# Reading a minibinder interface on a DMP19 domain

Our target is a Bacteroidales protein containing the C-terminal domain of the DNA mimic protein DMP19. The site we are looking at is mostly helical, and it mixes aromatic rings with amides and charged side chains.

Here is the target: MENLEQYWEQSFSPIGRKFTEIRPNYQDMGETDSMVAALYWLELEMYNGGFLQFFCNWGYDAYLLAIKGLGAINATYTEQLLIQAYGIIQRLENDSQLQELWNIPKHLTENEITKLNKIDEEYWEDKENIMRLMLLKFHSDSVENIDNKA

And here is our starting minibinder, 66 residues long: NLELIWEIRGVFFEIMKNPIEDDRFFDLYQTYFRFMRKAVAGEKTEKELKEQLELLKEILEEVKAQ

Every structure and outcome here is a computed prediction, untested by experiment. Each design makes one swap in the template, meaning the best binder so far, and we carry a swap forward only if it improves on that template.

## Around the target's Tyr47 and Trp124

We begin on the binder's first helix. R9D yields a binder predicted to grip the target about as firmly as the template. Arg9 forms a salt bridge with the target's Asp120, hydrogen-bonds to Asn117 and rests against Asn48 and Gly49, whereas the short aspartate only grazes the surface. The contacts don't explain why that loss costs so little.

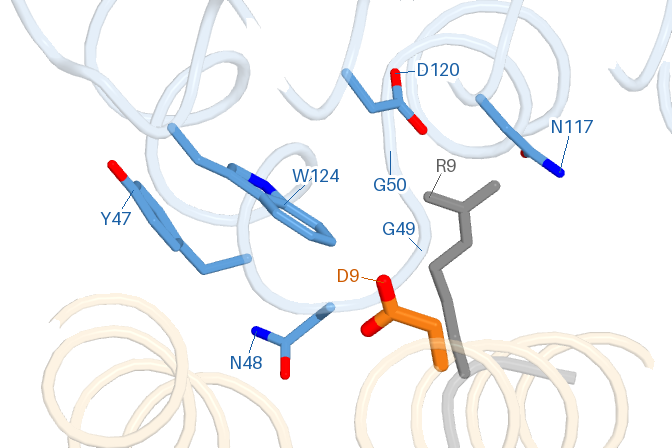
R9D, with the old side chain gray, the new one orange, and target residues including Asn117 and Asp120 blue. Here and below, any dashes link polar atoms that lie close in one sampled model; the discussion ignores those that don't recur across predictions.

R37Y, on the second helix, is a probable wash for predicted binding. Arg37 pairs with the target's Glu5 and Glu43 while lying against Tyr47 and Met131. Tyrosine gives up both salt bridges but still touches Glu5, Tyr47 and Met131, so packing by its ring may make up for the charge.

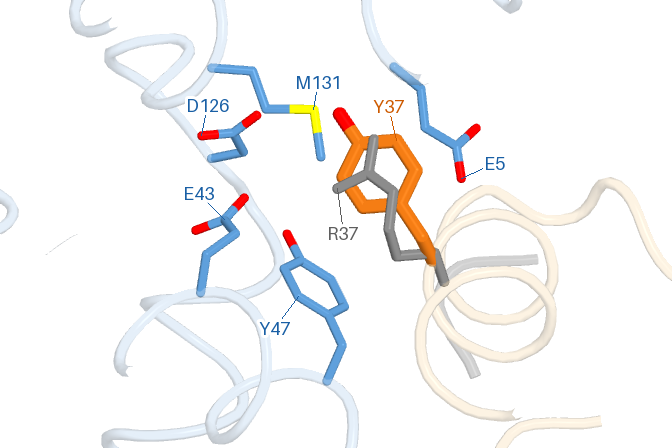
R37Y beside the target's Glu5, Glu43, Tyr47 and Met131.

R37G leaves us with a far weaker binder in the prediction. Glycine has no side chain to replace arginine's salt bridges or packing, and it may also loosen the helix. That is inference, because this design cannot be placed reliably on the target.

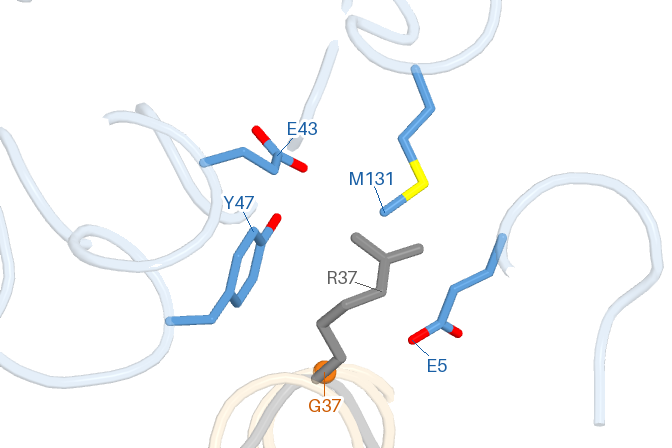
R37G with the target's Glu5, Glu43, Tyr47 and Met131.

The V40Y variant is predicted to bind less avidly than the template. Like valine, tyrosine at this second-helix position touches the target's Tyr47 and Trp124, but the binder's Ile5 loses contact with Trp124. Perhaps the larger ring crowds a spot that both helices share.

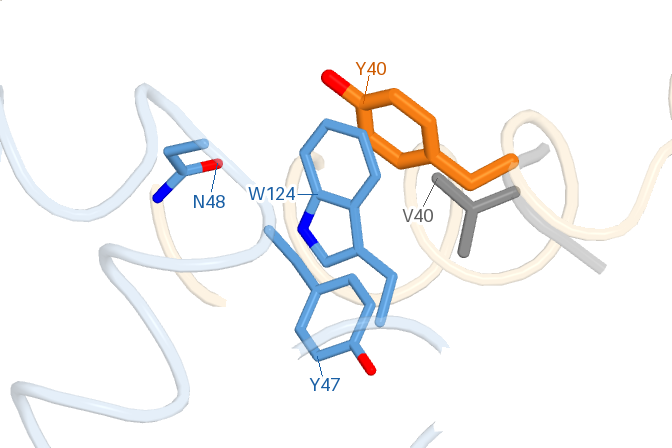
V40Y near the target's Tyr47 and Trp124.

## The rim of the site

What L2V produces is essentially unaltered predicted binding. Leu2, at the start of the first helix, only brushes the target's Glu121 and Trp124, and valine brushes Glu121 alone. There seems to be little here to lose.

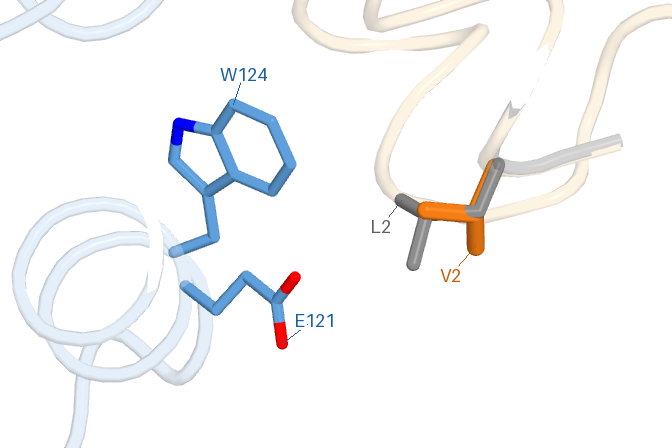
L2V near the target's Glu121 and Trp124.

When D22S is modeled, the complex is about as stable as before. Neither side chain makes lasting contact with the target from this early part of the second helix. The binder's Phe33 picks up a contact with the target's Glu9, without evident benefit.

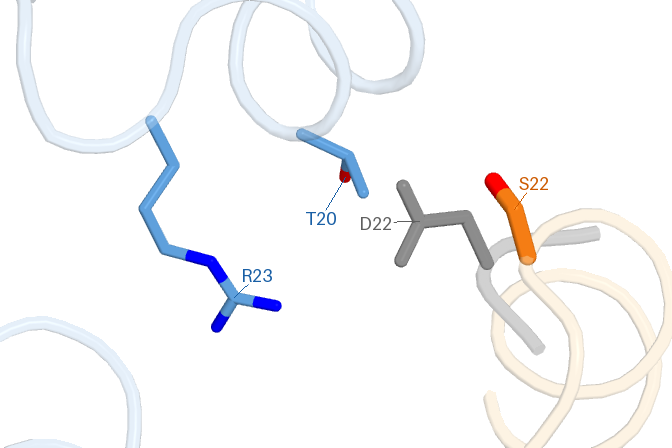
D22S with the target's Thr20 and Arg23.

## Along the second helix

F33V yields a binder expected to hold the target far less firmly. Phe33 nestles among the target's Trp8, Glu43, Leu44, Tyr47 and Met131, with a backbone hydrogen bond to Asn48. The variant's position is uncertain, but valine is probably too small to fill this largely hydrophobic pocket.

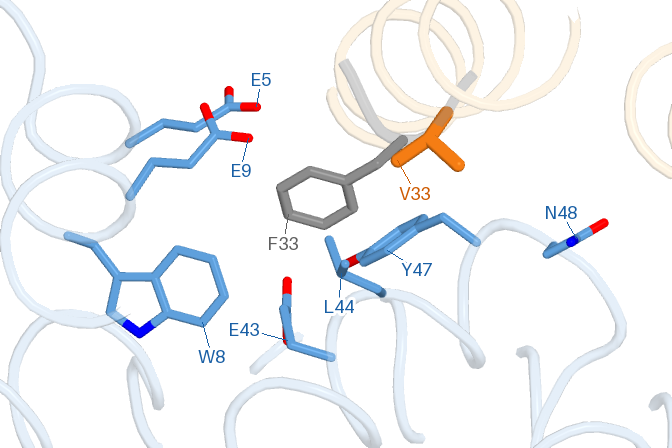
F33V amid the target's Trp8, Glu43, Leu44 and Tyr47.

With R37N, the computed verdict is a probable impairment. We get no trustworthy arrangement of the complex to inspect. Asparagine is neutral and short, so it presumably loses arginine's salt bridges and also struggles to reach the target's Tyr47 and Met131.

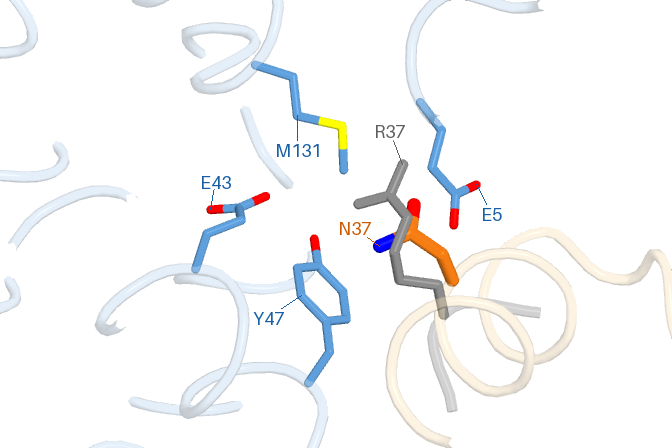
R37N beside the target's Glu5, Glu43, Tyr47 and Met131.

F26K leaves the design a much weaker predicted binder. Phe26 lies against the target's Arg17, Tyr40 and Trp41. Where lysine would sit is unresolved, but it plausibly sacrifices aromatic packing while bringing a positive charge close to that arginine.

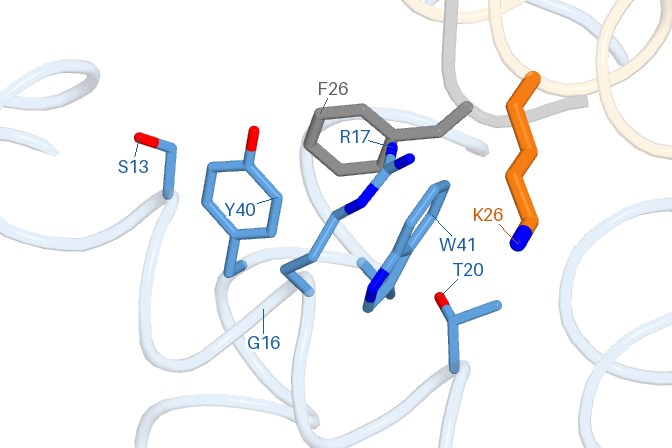
F26K with the target's Arg17, Tyr40 and Trp41.

One residue along, the D27N variant is expected to bind about as well as the template. Neither the acid nor the amide engages the target consistently, which may be why the charge hardly matters. Our template is still the starting sequence.

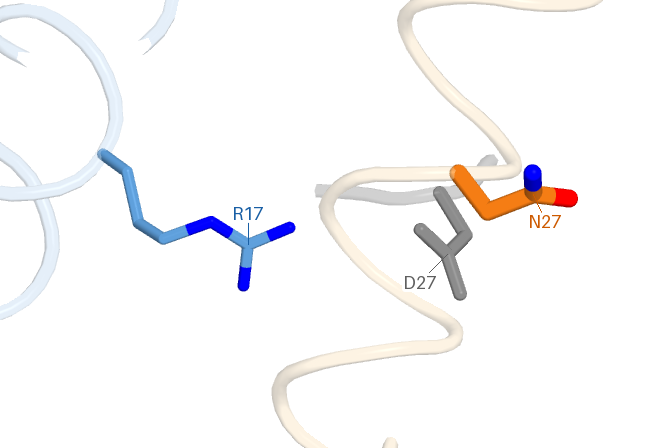
D27N and the target's Arg17.

What R37K produces is tighter predicted binding, and this design becomes the template. Lysine keeps the salt bridge to the target's Glu43 and the packing against Tyr47 and Met131, but drops the bridge to Glu5. A long hydrocarbon stem with a charged tip suits these neighbors, though the contacts don't tell us why it beats arginine.

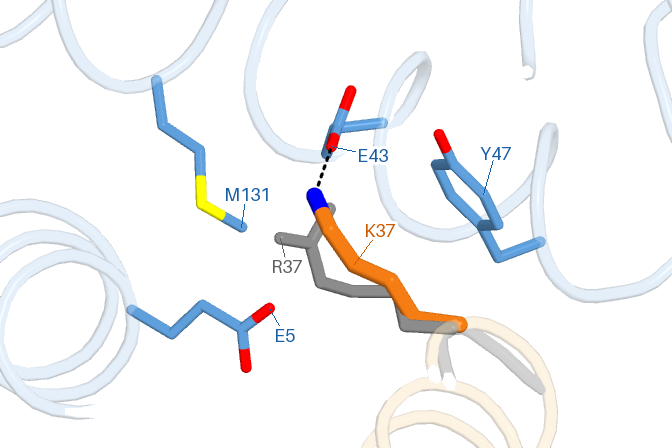
R37K among the target's Glu5, Glu43, Tyr47 and Met131.

## Along the first helix

When W6R is modeled, the stability of the complex is largely unaffected. Trp6 covers the target's Asn117, Glu121 and Trp124, while arginine makes a salt bridge to Glu121. Nearby, the binder's Arg9 exchanges packing on the target's Gly49 for contacts with Trp124 and the Asn48 backbone. Gains and losses appear to cancel.

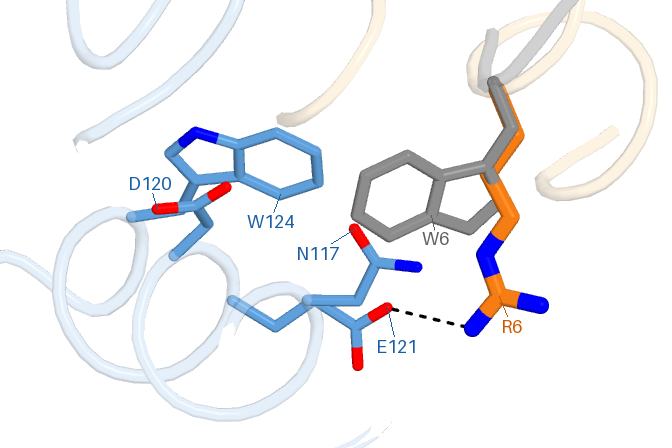
W6R with the target's Asn117, Glu121 and Trp124.

K17I yields a binder computed to grip less firmly than the template. Lys17 leans on the target's Trp102, and isoleucine does not maintain that contact, probably for lack of reach. The binder's Arg9 again gains contacts with the target's Asn48 and Trp124, but apparently they don't compensate.

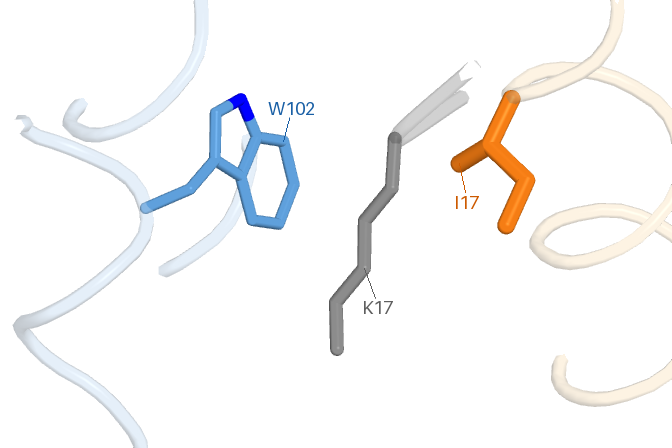
K17I beside the target's Trp102.

## The patch around the target's Tyr47 and Asn48

For V40E, the prediction is a large impairment. Glutamate still touches the target's Tyr47 and Trp124, as valine does, so the contacts alone don't account for it. A likely cause is the cost of stripping water from a charged group to press it against aromatic rings.

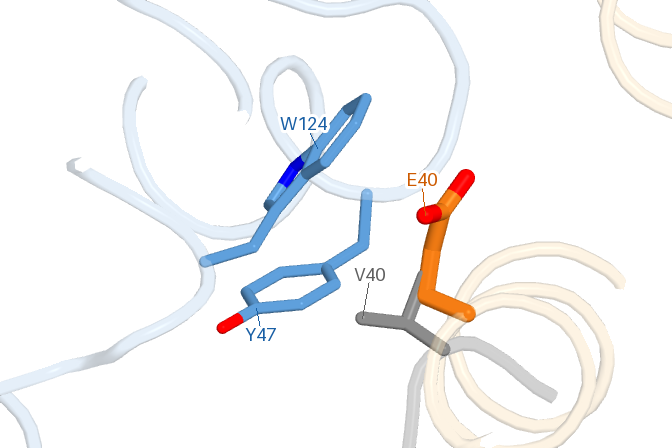
V40E near the target's Tyr47 and Trp124.

K37A leaves a binder that is expected to be far weaker, and whose placement is unclear. Alanine's methyl group can hardly replace lysine's contacts with the target's Glu43, Tyr47 and Met131. Notice that alanine favors helices, so the missing side chain is the simplest explanation covering both it and glycine.

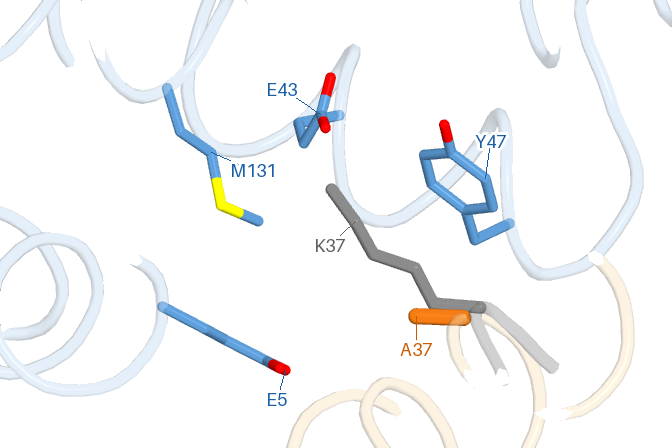
K37A with the target's Glu43, Tyr47 and Met131.

The Y29Q variant is predicted to bind far more avidly than the template, and it takes over that role. On the second helix, Tyr29 touches the target's Trp41, Glu45 and Asn48 and hydrogen-bonds to Glu45, Gln53 and Asn57. Glutamine keeps the Trp41 contact and the bonds to Glu45 and Gln53, and trades the Asn57 bond for side-chain and backbone bonds with Asn48.

A flexible amide, able to both donate and accept hydrogen bonds, may fit this polar cluster better than a rigid ring. Elsewhere, the binder's Trp6 gains a hydrogen bond to the target's Glu121, and its Arg9 and Met16 settle against the target's Asp120 and Gln53, respectively.

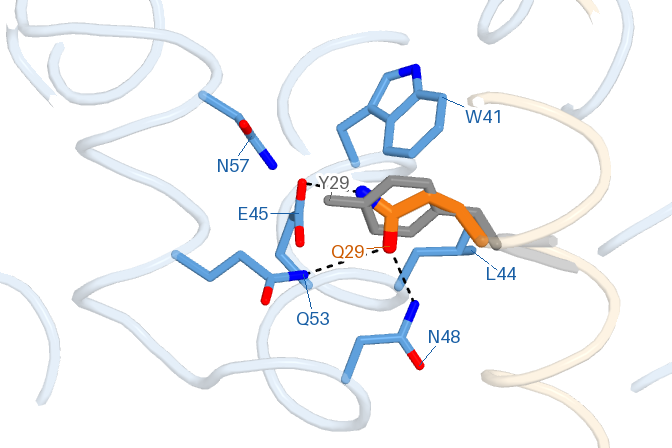
Y29Q among the target's Trp41, Glu45, Asn48, Gln53 and Asn57.

What Y32N produces, a helical turn away, is tighter modeled binding, so it joins the template. Tyr32 simply rests on the target's Asn48, whereas asparagine also hydrogen-bonds to it. That pairing of amides may explain the gain. The binder's Lys37 also adds a hydrogen bond to the target's Tyr47, although its Arg9 loses some packing on the target's Asp120.

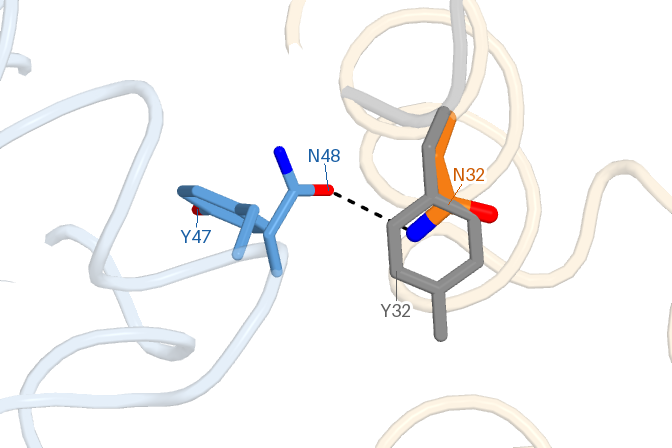
Y32N beside the target's Tyr47 and Asn48.

When M36W is modeled, another turn along, the complex is destabilized. Met36 touches the target's Tyr47, and tryptophan reaches Trp124 as well. But the binder's Ile5 comes off Trp124, and its Lys37 loses both its contact with the target's Glu5 and its hydrogen bond to Tyr47. The bulky ring seems to displace useful neighbors.

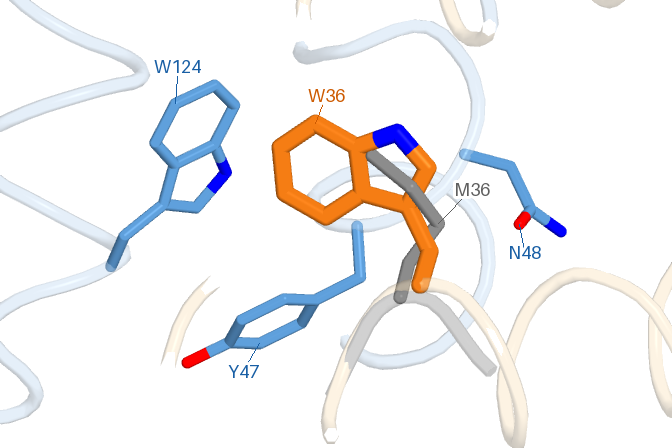
M36W with the target's Tyr47, Asn48 and Trp124.

M36Q yields a binder predicted to hold on about as firmly, so the template keeps methionine. Glutamine is similar in length and still lies against the target's Tyr47, which may be enough. The binder's Asn32 loses packing on the target's Asn48, and its Lys37 loses the bond to Tyr47, at no clear cost.

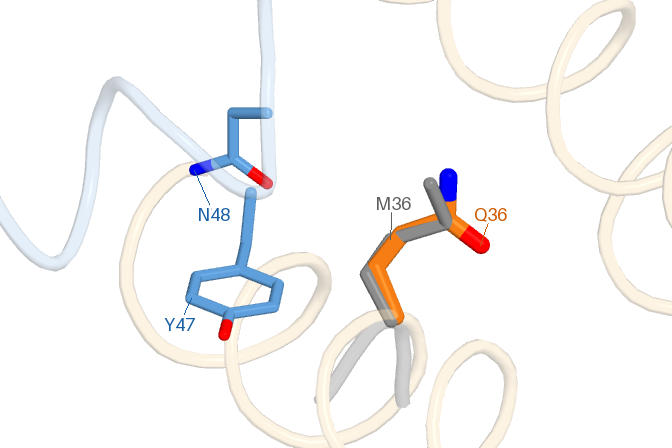
M36Q near the target's Tyr47 and Asn48.

## The interface as a whole

The best design overall is Y29Q+Y32N+R37K, which has a confidently modeled interface and is predicted to bind far better than the start.

Here is its sequence: NLELIWEIRGVFFEIMKNPIEDDRFFDLQQTNFRFMKKAVAGEKTEKELKEQLELLKEILEEVKAQ

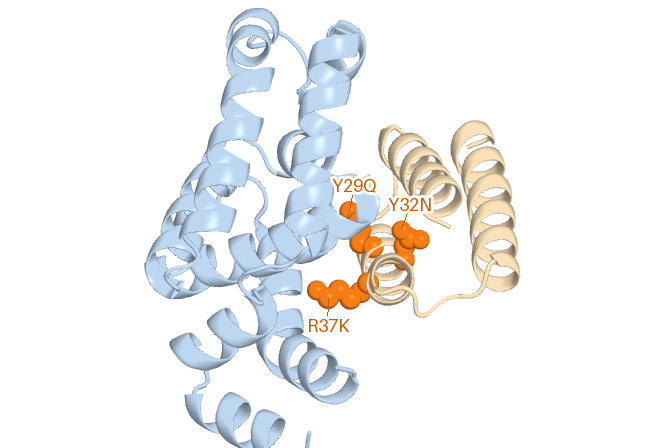
The whole final complex, with the target pale blue, the binder pale orange and the Y29Q+Y32N+R37K side chains as orange spheres.

So what does this target want? The predictions favor a second helix that combines aromatic anchors with amides. The binder's Phe26 and Phe33 supply the packing, while its Gln29 and Asn32 hydrogen-bond into the polar cluster around the target's Asn48. Binder position 37 needs enough length to reach the target's Tyr47 and Met131, and lysine does best of those tried. On the first helix, lysine is preferred to isoleucine at position 17, beside the target's Trp102.

Binder positions 2, 6, 9, 22 and 27 each tolerate the one swap tried, and position 36 accepts methionine or glutamine. The predictions argue against short side chains at 33 and 37, a positive charge in place of the ring at 26, and large rings at 36 and 40. At 40 they also strongly disfavor an acid, and prefer compact, nonpolar valine against the target's Tyr47 and Trp124.